Nanobody Mutations Against a MafI Family Immunity Protein, Posed as Questions

Target, the MafI family immunity protein from Sphingomonas (possibly one domain of it): MNDIAHRVRTLGLGFTDRIESWRLGFALEYIDFNELPLAFETLYTYIDEYSEKISSTEFRELNELSQLLNTPLNSVTRGGLTDLISDQD

Starting nanobody, numbered sequentially along the chain rather than by an antibody scheme: EVQLVESGGGLVQPGGSLRLSCAASGYTDSIIVRGWYRQAPGKGREFVAAIGRLDRTKYADSVKGRFTISRDNSKNTVYLQMNSLRAEDTAVYYCAAEVLRGGLREYWGQGTQVTVSS

This is the structural model for those sequences.
């Protein structure tokens, strides 16, 4: 649990240049209130809506966390966010 | 759908105070963030303050310490208490709601004018 929570927070903090910090703040604060699936759902929804791109590494982390938290990525038109991938790694 | 109605704007002298209200109606159970934005003439809309589902608040640096966002769930209403008003706070203030329902939807009020002038 703490490892998954740390991974969600680390993922979110990587988006401070792509998503407004107050939005990330709300998403990540759910971790501190034992609402980890809600934190992750809020975060990936903000990524889907506001980020123009993600790295392949970020995409793999989103999918792995989705499975670990049983929180499916619900963007059918974006193929689970694949349309945002712009490889930097 | 969510409908938002602002009230409480007006004319005030520098250093004065105003309290804005934003009443929400419709399908409000899925609202995750309530907030205020403002738009001065010739400028883009800028973030002012927001309150999340757990009553956590966020503020733009320009208003920290002067403005307070709060919520009355019994009335489905969010307030913005604006103290120590300055001329640069003059703007149309919009309330907004973010709804998470299979994706993110944003809803906006019509806006209320706040004018800070001698």
């Amino acid at each position: 649990m703490n490892d998954i929570a740390h991974r969600v927070r680390t993922l979110g903090l990587g988006f401070t240049d792509r998503i407004e910090s107050w939005r990330l703040g709300f998403a990540l604060e759910y971790i501190d209130f034992n609402e980890l699936p809600l934190a992750f759902e809020t975060l990936y929804t903000y990524i889907d809506e506001y980020s123009e791109k993600i790295s392949s590494t970020e995409f793999r982390e989103l999918n792995e966390l989705s499975q670990l938290l049983n929180t499916p990525l619900n963007s059918v038109t974006r193929g689970g966010l694949t349309d945002l991938i712009s490889d930097q790694d | 759908e969510v409908q938002l109605v602002e009230s409480g704007g007006g004319l005030v002298q520098p250093g004065g105070s105003l309290r804005l209200s934003c009443a929400a109606s419709g399908y409000t159970d899925s609202i995750i963030v309530r907030g205020w934005y403002r738009q001065a003439p010739g400028k883009g809309r800028e973030f002012v303050a927001a309150i999340g589902r757990l009553d956590r608040t966020k503020y733009a640096d320009s208003v920290k310490g002067r403005f307070t966002i709060s919520r009355d769930n019994s009335k489905n209403t969010v307030y913005l208490q604006m103290n120590s008003l300055r001329a640069e706070d003059t703007a149309v203030y919009y309330c907004a709601a973010e709804v998470l329902r299979g994706g993110l939807r944003e809803y906006w009020g019509q806006g209320t004018q706040v004018t800070v002038s001698s």

Every structure and every outcome here is computed, and no experiment has checked any of them.

1. Would the G103R/L104Q mutant, changed at two neighbouring CDR3 positions, bind the target weaker than the reference (here the starting design), or stronger?

Prediction: Stronger, most likely. In the starting design G103 makes only slight contact with the target's T45, while L104 lies against the target's Y46, E49 and Y50. In the mutant neither R103 nor Q104 holds a steady contact. The modelled gains are in the binder's other loops: V33 reaches the target's W22, R56 reaches F26, and the backbone of R53 hydrogen-bonds to Y30. The contacts do not say which mutation helps. Both are carried forward, and this mutant becomes the reference.

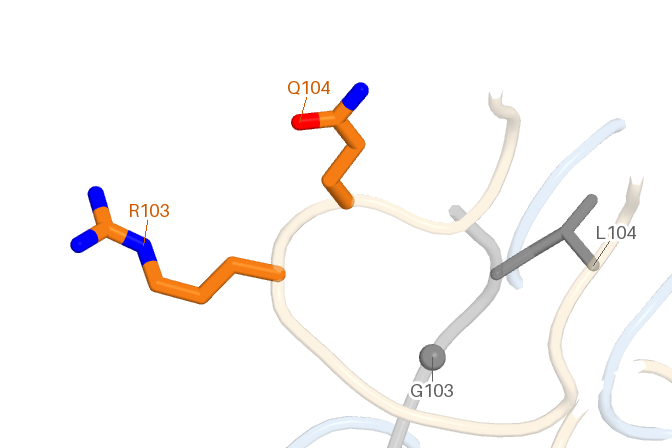
Close-up of G103R/L104Q, with old side chains gray, new ones orange and the target's residues blue; no target residue is close enough to be drawn. These views use one predicted model apiece and draw its polar contacts as dashes; only those that persist from model to model count as bonds in the text.

2. Gain, loss or no change from A50I/G52M, both in CDR2?

Prediction: Loss, and a large one. In the reference, A50 sits against the target's W22 and F26, and G52 lightly meets F26 and Y30. The mutant's modelled pose is too uncertain to show what replaces those contacts. Both new side chains are much larger than the old ones, so crowding against the target's aromatic residues is a plausible cause, though the pair cannot be separated. The reference stays.

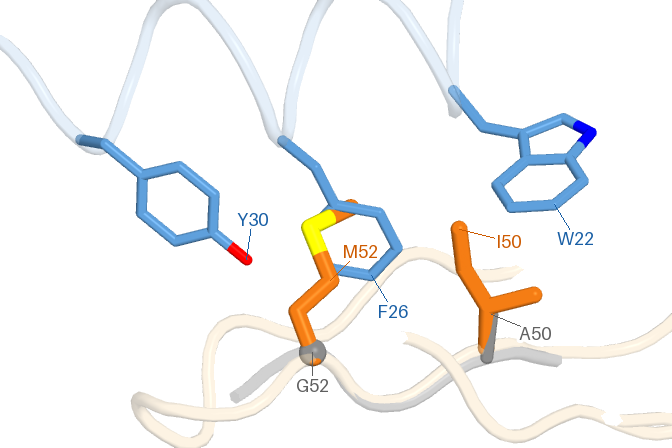
Close-up of A50I/G52M with the target's W22, F26 and Y30.

3. What does G52S/E106V, one mutation in CDR2 and one in CDR3, do to binding?

Prediction: Nothing notable; binding holds about steady. E106 forms a salt bridge with the target's R23 and a hydrogen bond to Y50, but it also lies near E49, which carries the same negative charge. V106 gives up both bonds and rests against E49 instead, while S52 gains contact with F26. Losing the salt bridge may be offset by relieving the repulsion from E49, but with two mutations at once that is only a possibility. The reference is kept.

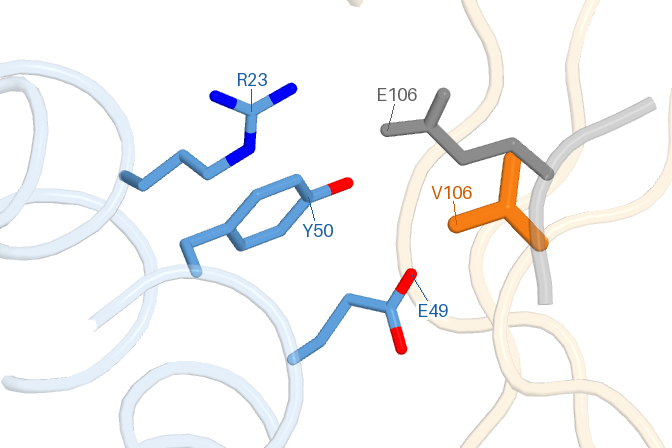
Close-up of E106V with the target's R23, E49 and Y50.

4. Would the R101S mutant, altered in CDR3, bind the target weaker than the reference, or stronger?

Prediction: Weaker, most likely. R101 lies against the target's N74 in the reference. The model gives no dependable position for S101, so its contacts cannot be read. Serine is much shorter than arginine and has no charge, so it probably cannot replace that reach. The reference keeps R101.

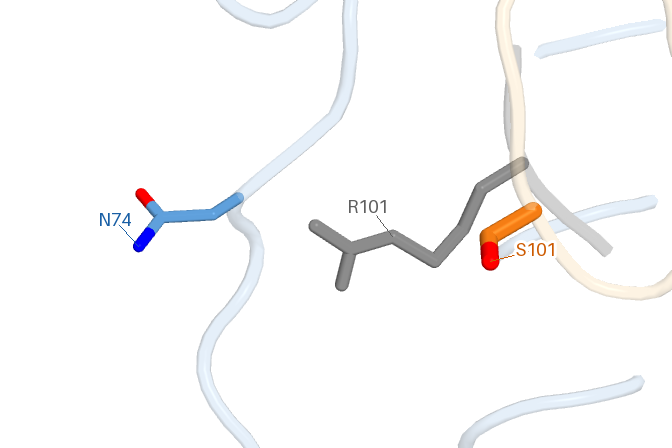
Close-up of R101S with the target's N74.

5. Gain, loss or no change from R56Y in CDR2?

Prediction: Loss. R56 touches the target's F26 and F33 and pairs its positive charge with E29. Tyrosine cannot form that salt bridge, and it also brings a bulky aromatic ring. Either difference could be to blame, and without a trustworthy pose for the mutant the contacts do not decide between them. R56 remains in the reference.

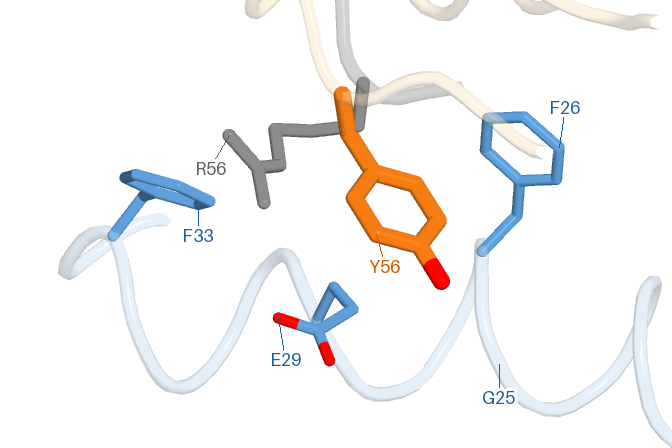
Close-up of R56Y with the target's G25, F26, E29 and F33.

6. What does K58I/L100H, which joins a CDR2 mutation to a CDR3 one, do to binding?

Prediction: It weakens binding. K58 lies along the target's W22, G25 and F26 and forms a salt bridge with E29; L100 touches E41 and T45. Isoleucine has no charge to offer E29, which may account for part of the loss. The share due to L100H is unknown, since the two arrive together and the modelled pose is unreliable. Neither is carried forward.

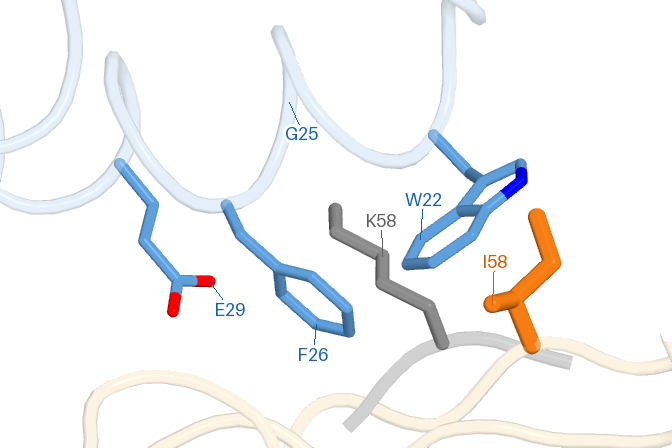
Close-up of K58I with the target's W22, G25, F26 and E29.

7. Would the R56P/L100G mutant, changed in CDR2 and CDR3, bind the target weaker than the reference, or stronger?

Prediction: Weaker, most likely. The reference has R56 against the target's F26 and F33 with a salt bridge to E29, and L100 against E41 and T45. Proline is compact and glycine has no side chain beyond a hydrogen, so both positions probably lose contact surface. The new contacts cannot be confirmed, and neither mutation can be blamed alone. The reference is unchanged.

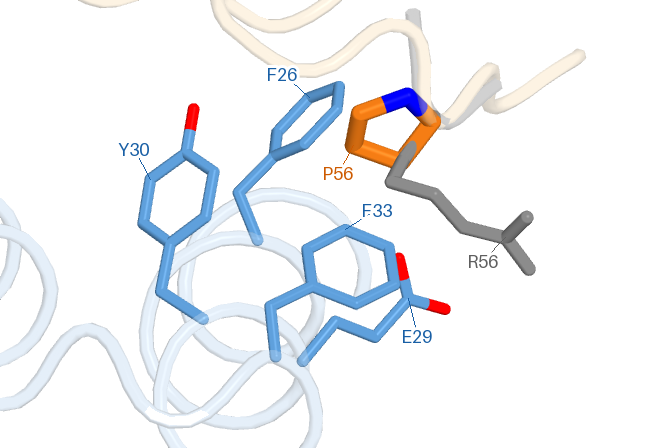
Close-up of R56P with the target's F26, E29, Y30 and F33.

8. Gain, loss or no change from R56L in CDR2?

Prediction: Gain, and a large one. The arginine's salt bridge with the target's E29 disappears, yet L56 now nestles among F26, E29, Y30 and F33. A flexible, greasy side chain seems to suit this largely aromatic patch better than a charged one. K58 of the binder still pairs with E29, so that acid is not left without a partner. L56 is carried forward in the new reference.

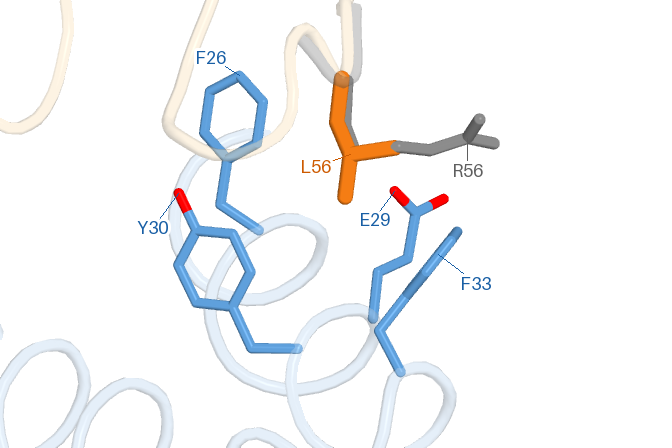
Close-up of R56L with the target's F26, E29, Y30 and F33.

9. What does A50R/L54V, a double mutation within CDR2, do to binding?

Prediction: It weakens binding greatly. A50 fits against the target's W22 and F26, while L54 lies on Y30 and F33. Arginine is far larger than alanine and brings a charge to an aromatic surface, a likely source of trouble. Valine is only slightly smaller than leucine, but its effect is not isolated, and the mutant's pose is too doubtful to inspect. The reference keeps A50 and L54.

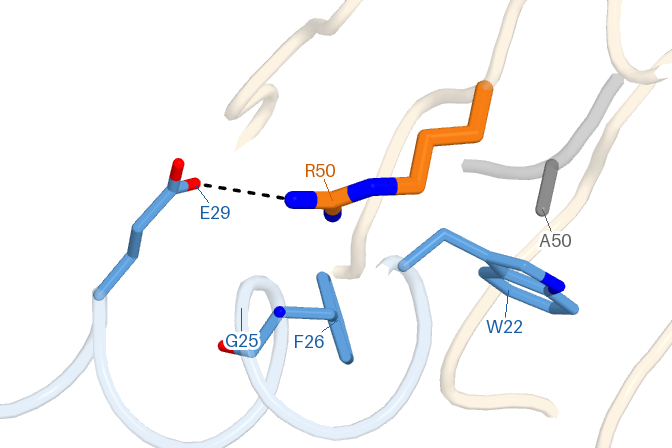
Close-up of A50R with the target's W22, G25, F26 and E29.

10. Would the L56S/Q104L mutant, changed in CDR2 and CDR3, bind the target weaker than the reference, or stronger?

Prediction: Weaker, most likely. S56 makes a hydrogen bond to the target's E29 but gives up the leucine's contacts with F26, E29, Y30 and F33. L104, by contrast, gains T45, Y46, E49 and Y50, where Q104 had no steady contact. K58 also loses its salt bridge with E29, and the backbone of R53 its hydrogen bond to Y30. Small, polar serine is probably a poor match for the aromatic patch, although the pair does not prove it. The reference stays with L56 and Q104.

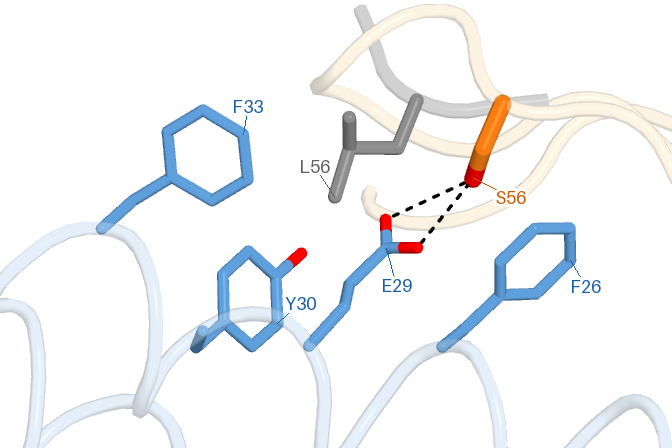
Close-up of L56S with the target's F26, E29, Y30 and F33.

11. Gain, loss or no change from V33E in CDR1?

Prediction: No change worth noting. V33 touches the target's W22 and F26. E33 keeps both, adds Y46 and forms a salt bridge with R23. Meanwhile the binder's E98 loses its hydrogen bond to Y46 and comes near E49, a like charge. The new attraction may be cancelled by these costs. V33 stays in the reference.

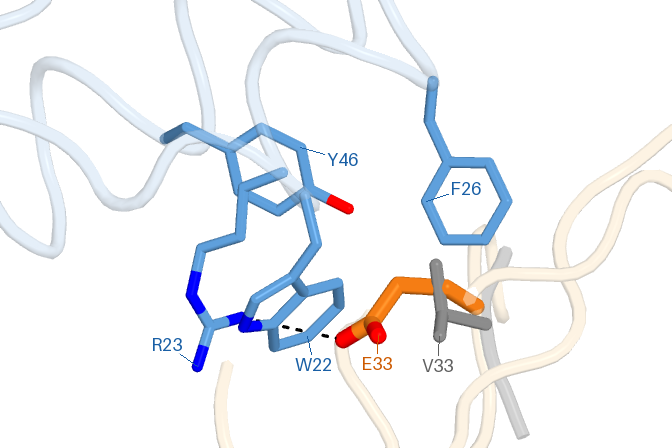
Close-up of V33E with the target's W22, R23, F26 and Y46.

12. What does V33Q/K58V, pairing a CDR1 mutation with a CDR2 one, do to binding?

Prediction: It weakens binding greatly. The reference places V33 on the target's W22 and F26, and K58 on W22, G25 and F26 with a salt bridge to E29. Valine is shorter than lysine and uncharged, so losing the pairing with E29 is a reasonable suspect. The part played by glutamine is unresolved, and no reliable mutant pose is available. Neither mutation is kept.

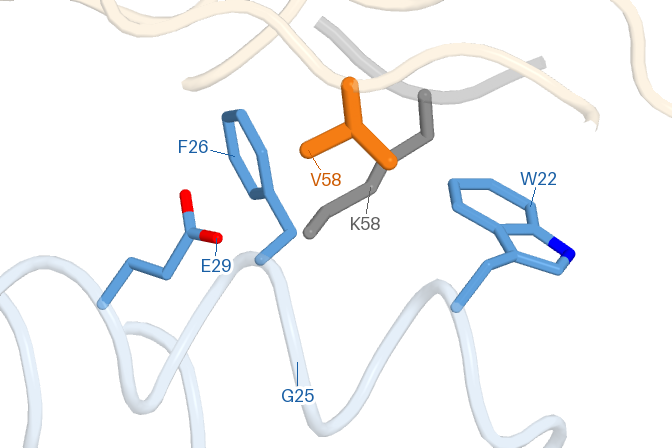
Close-up of K58V with the target's W22, G25, F26 and E29.

13. Would the I32V mutant, altered in CDR1, bind the target weaker than the reference, or stronger?

Prediction: Probably neither; roughly equal. I32 only grazes the target's Y46, and V32 has no lasting contact at all. The two side chains are both greasy and close in size, so a small effect at the edge of the interface makes sense. The reference retains I32.

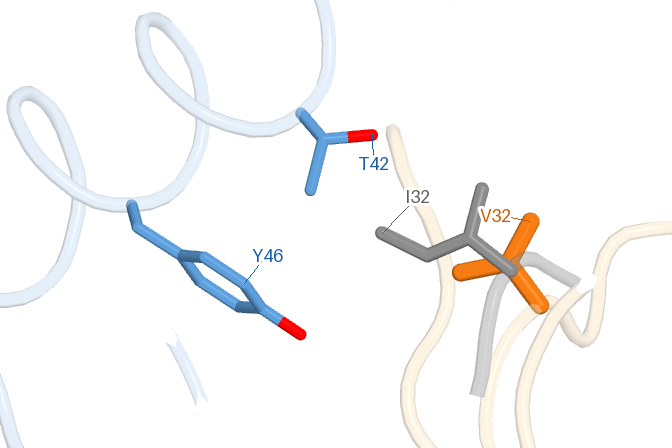
Close-up of I32V with the target's T42 and Y46.

14. Gain, loss or no change from A50F in CDR2?

Prediction: Loss, and a large one. Curiously, F50 still touches the same two target residues as A50, W22 and F26, and the binder's E98 even gains a hydrogen bond to Y50. The listed contacts therefore do not explain the drop. Phenylalanine's much greater bulk may strain the fit here. A50 stays.

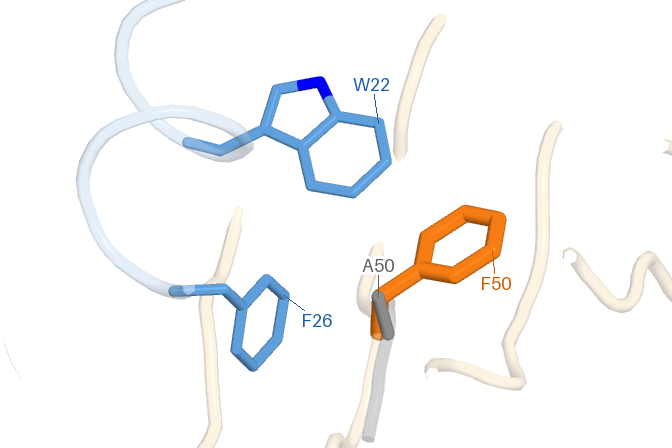
Close-up of A50F with the target's W22 and F26.

15. What does R53L/K58W, a double mutation in CDR2, do to binding?

Prediction: It weakens binding greatly. W58 keeps the lysine's contacts with the target's W22, G25 and F26 but loses the salt bridge with E29. At position 53, the backbone hydrogen bond to Y30 goes, and L53 makes only faint contact with Y30 and L38. The binder's R105 also loses a salt bridge with D48. Fewer charge pairings probably contribute, but the two mutations cannot be scored separately. The reference keeps R53 and K58.

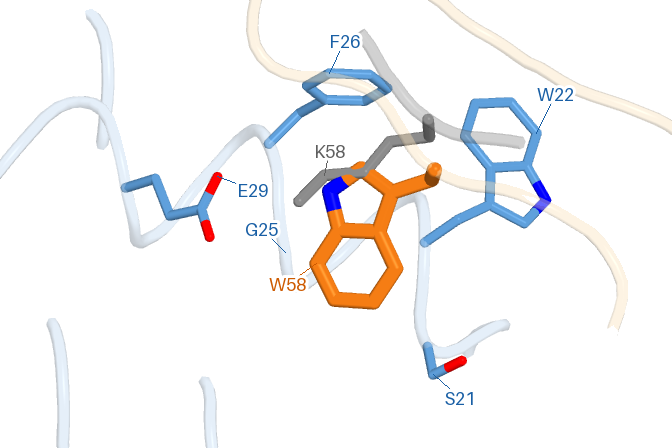
Close-up of K58W with the target's S21, W22, G25, F26 and E29.

16. Would the Q104L mutant, altered in CDR3, bind the target weaker than the reference, or stronger?

Prediction: Stronger, most likely. Q104 has no steady contact, whereas L104 settles against the target's T45, Y46, E49 and Y50. The price is a hydrogen bond from Y37 to R23, a salt bridge from R101 to E41 and L100's contact with E41. The leucine's greasy surface seems to suit the two tyrosines well enough to outweigh that. This restores the starting residue at 104 while R103 remains, and the mutant becomes the reference.

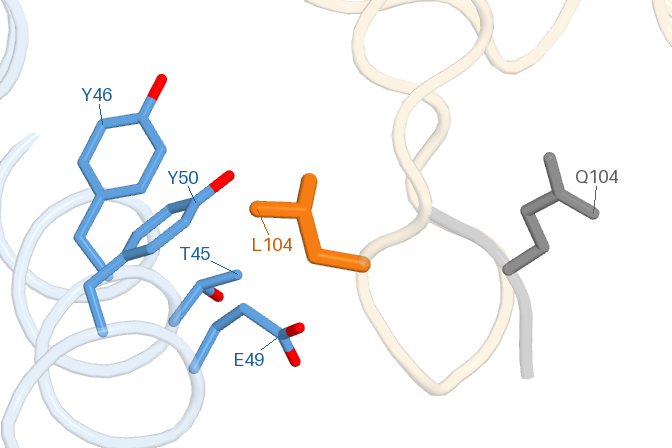
Close-up of Q104L with the target's T45, Y46, E49 and Y50.

17. Gain, loss or no change from A50L/L104M, in CDR2 and CDR3?

Prediction: Loss, and a large one. A50 lies against the target's W22 and F26; L104 covers T45, Y46, E49 and Y50. Methionine is greasy like leucine, so the added bulk at position 50 is the likelier culprit, but the pair leaves this open and the mutant's pose cannot be trusted. Both original residues stay.

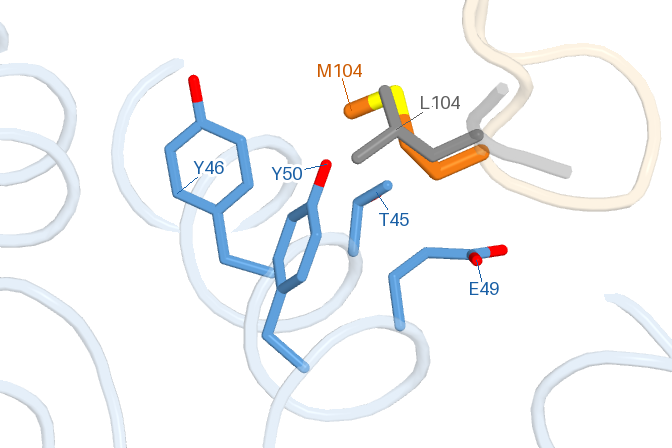
Close-up of L104M with the target's T45, Y46, E49 and Y50.

18. What does I32V/L100R, joining CDR1 and CDR3 mutations, do to binding?

Prediction: It strengthens binding. Neither I32 nor V32 has a steady contact. L100 only skims the target's E41 and T45, while R100 lies against E41, T42 and T45 and hydrogen-bonds to both threonines. Y37 regains its hydrogen bond to R23, though L104 loses touch with T45. A long, polar, positive side chain plausibly suits this polar, partly acidic strip. I32V alone made little difference in an earlier reference, which points towards L100R without proving it. Both are carried forward.

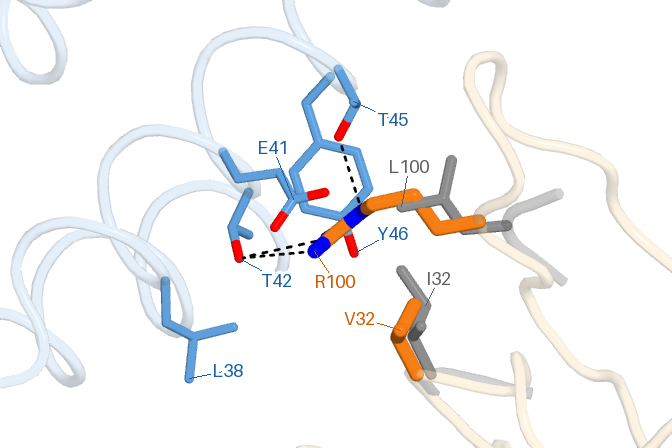
Close-up of I32V/L100R with the target's L38, E41, T42, T45 and Y46.

The last mutant is the overall best, predicted to bind far better than the starting design. It differs from that design by I32V, R56L, L100R and G103R: EVQLVESGGGLVQPGGSLRLSCAASGYTDSIVVRGWYRQAPGKGREFVAAIGRLDLTKYADSVKGRFTISRDNSKNTVYLQMNSLRAEDTAVYYCAAEVRRGRLREYWGQGTQVTVSS

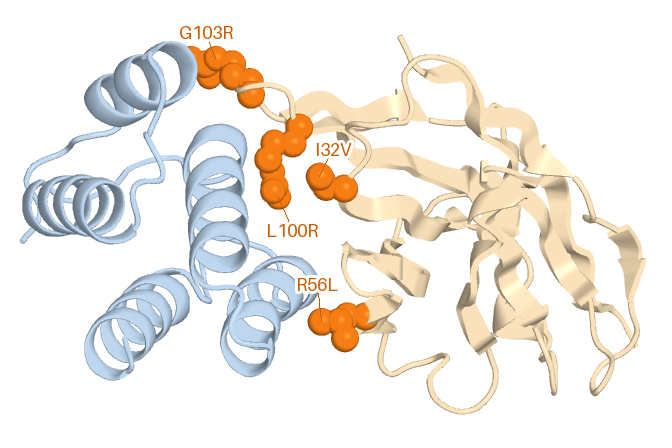
The whole final complex, target pale blue and binder pale orange, with the side chains that differ from the start shown as orange spheres.

What does this target want from a binder? The predictions favor a greasy, closely fitted centre surrounded by well-placed charges.

At the centre, position 50 faces the target's W22 and F26 and favors small alanine. All four larger replacements coincide with large predicted losses, although only phenylalanine was tried alone. Position 56 favors leucine against F26, Y30 and F33; tyrosine does worse than arginine there, and proline and serine appear only in weaker pairs. Position 104 favors leucine beside Y46 and Y50. Position 33 is more forgiving, since valine and glutamate come out about equal.

Around that centre, K58 appears valuable for its salt bridge with the target's E29. Every replacement of it accompanies a loss, but always alongside a second mutation. E98 and E106 both pair with R23 in the final model, yet E98 was never varied, and E106V, tested with G52S, cost little. Arginine at 100 suits E41, T42 and T45, with the caveat that it arrived with I32V. R103 pairs with D48 in the final model, but its own contribution was never isolated. R101 is worth keeping over serine.

What to avoid, then, is bulk at position 50, a small polar residue or a tyrosine at position 56, and the removal of the lysine at 58. A final caution is that preserved contacts do not guarantee preserved binding: A50F keeps its neighbours and is still predicted to bind far worse.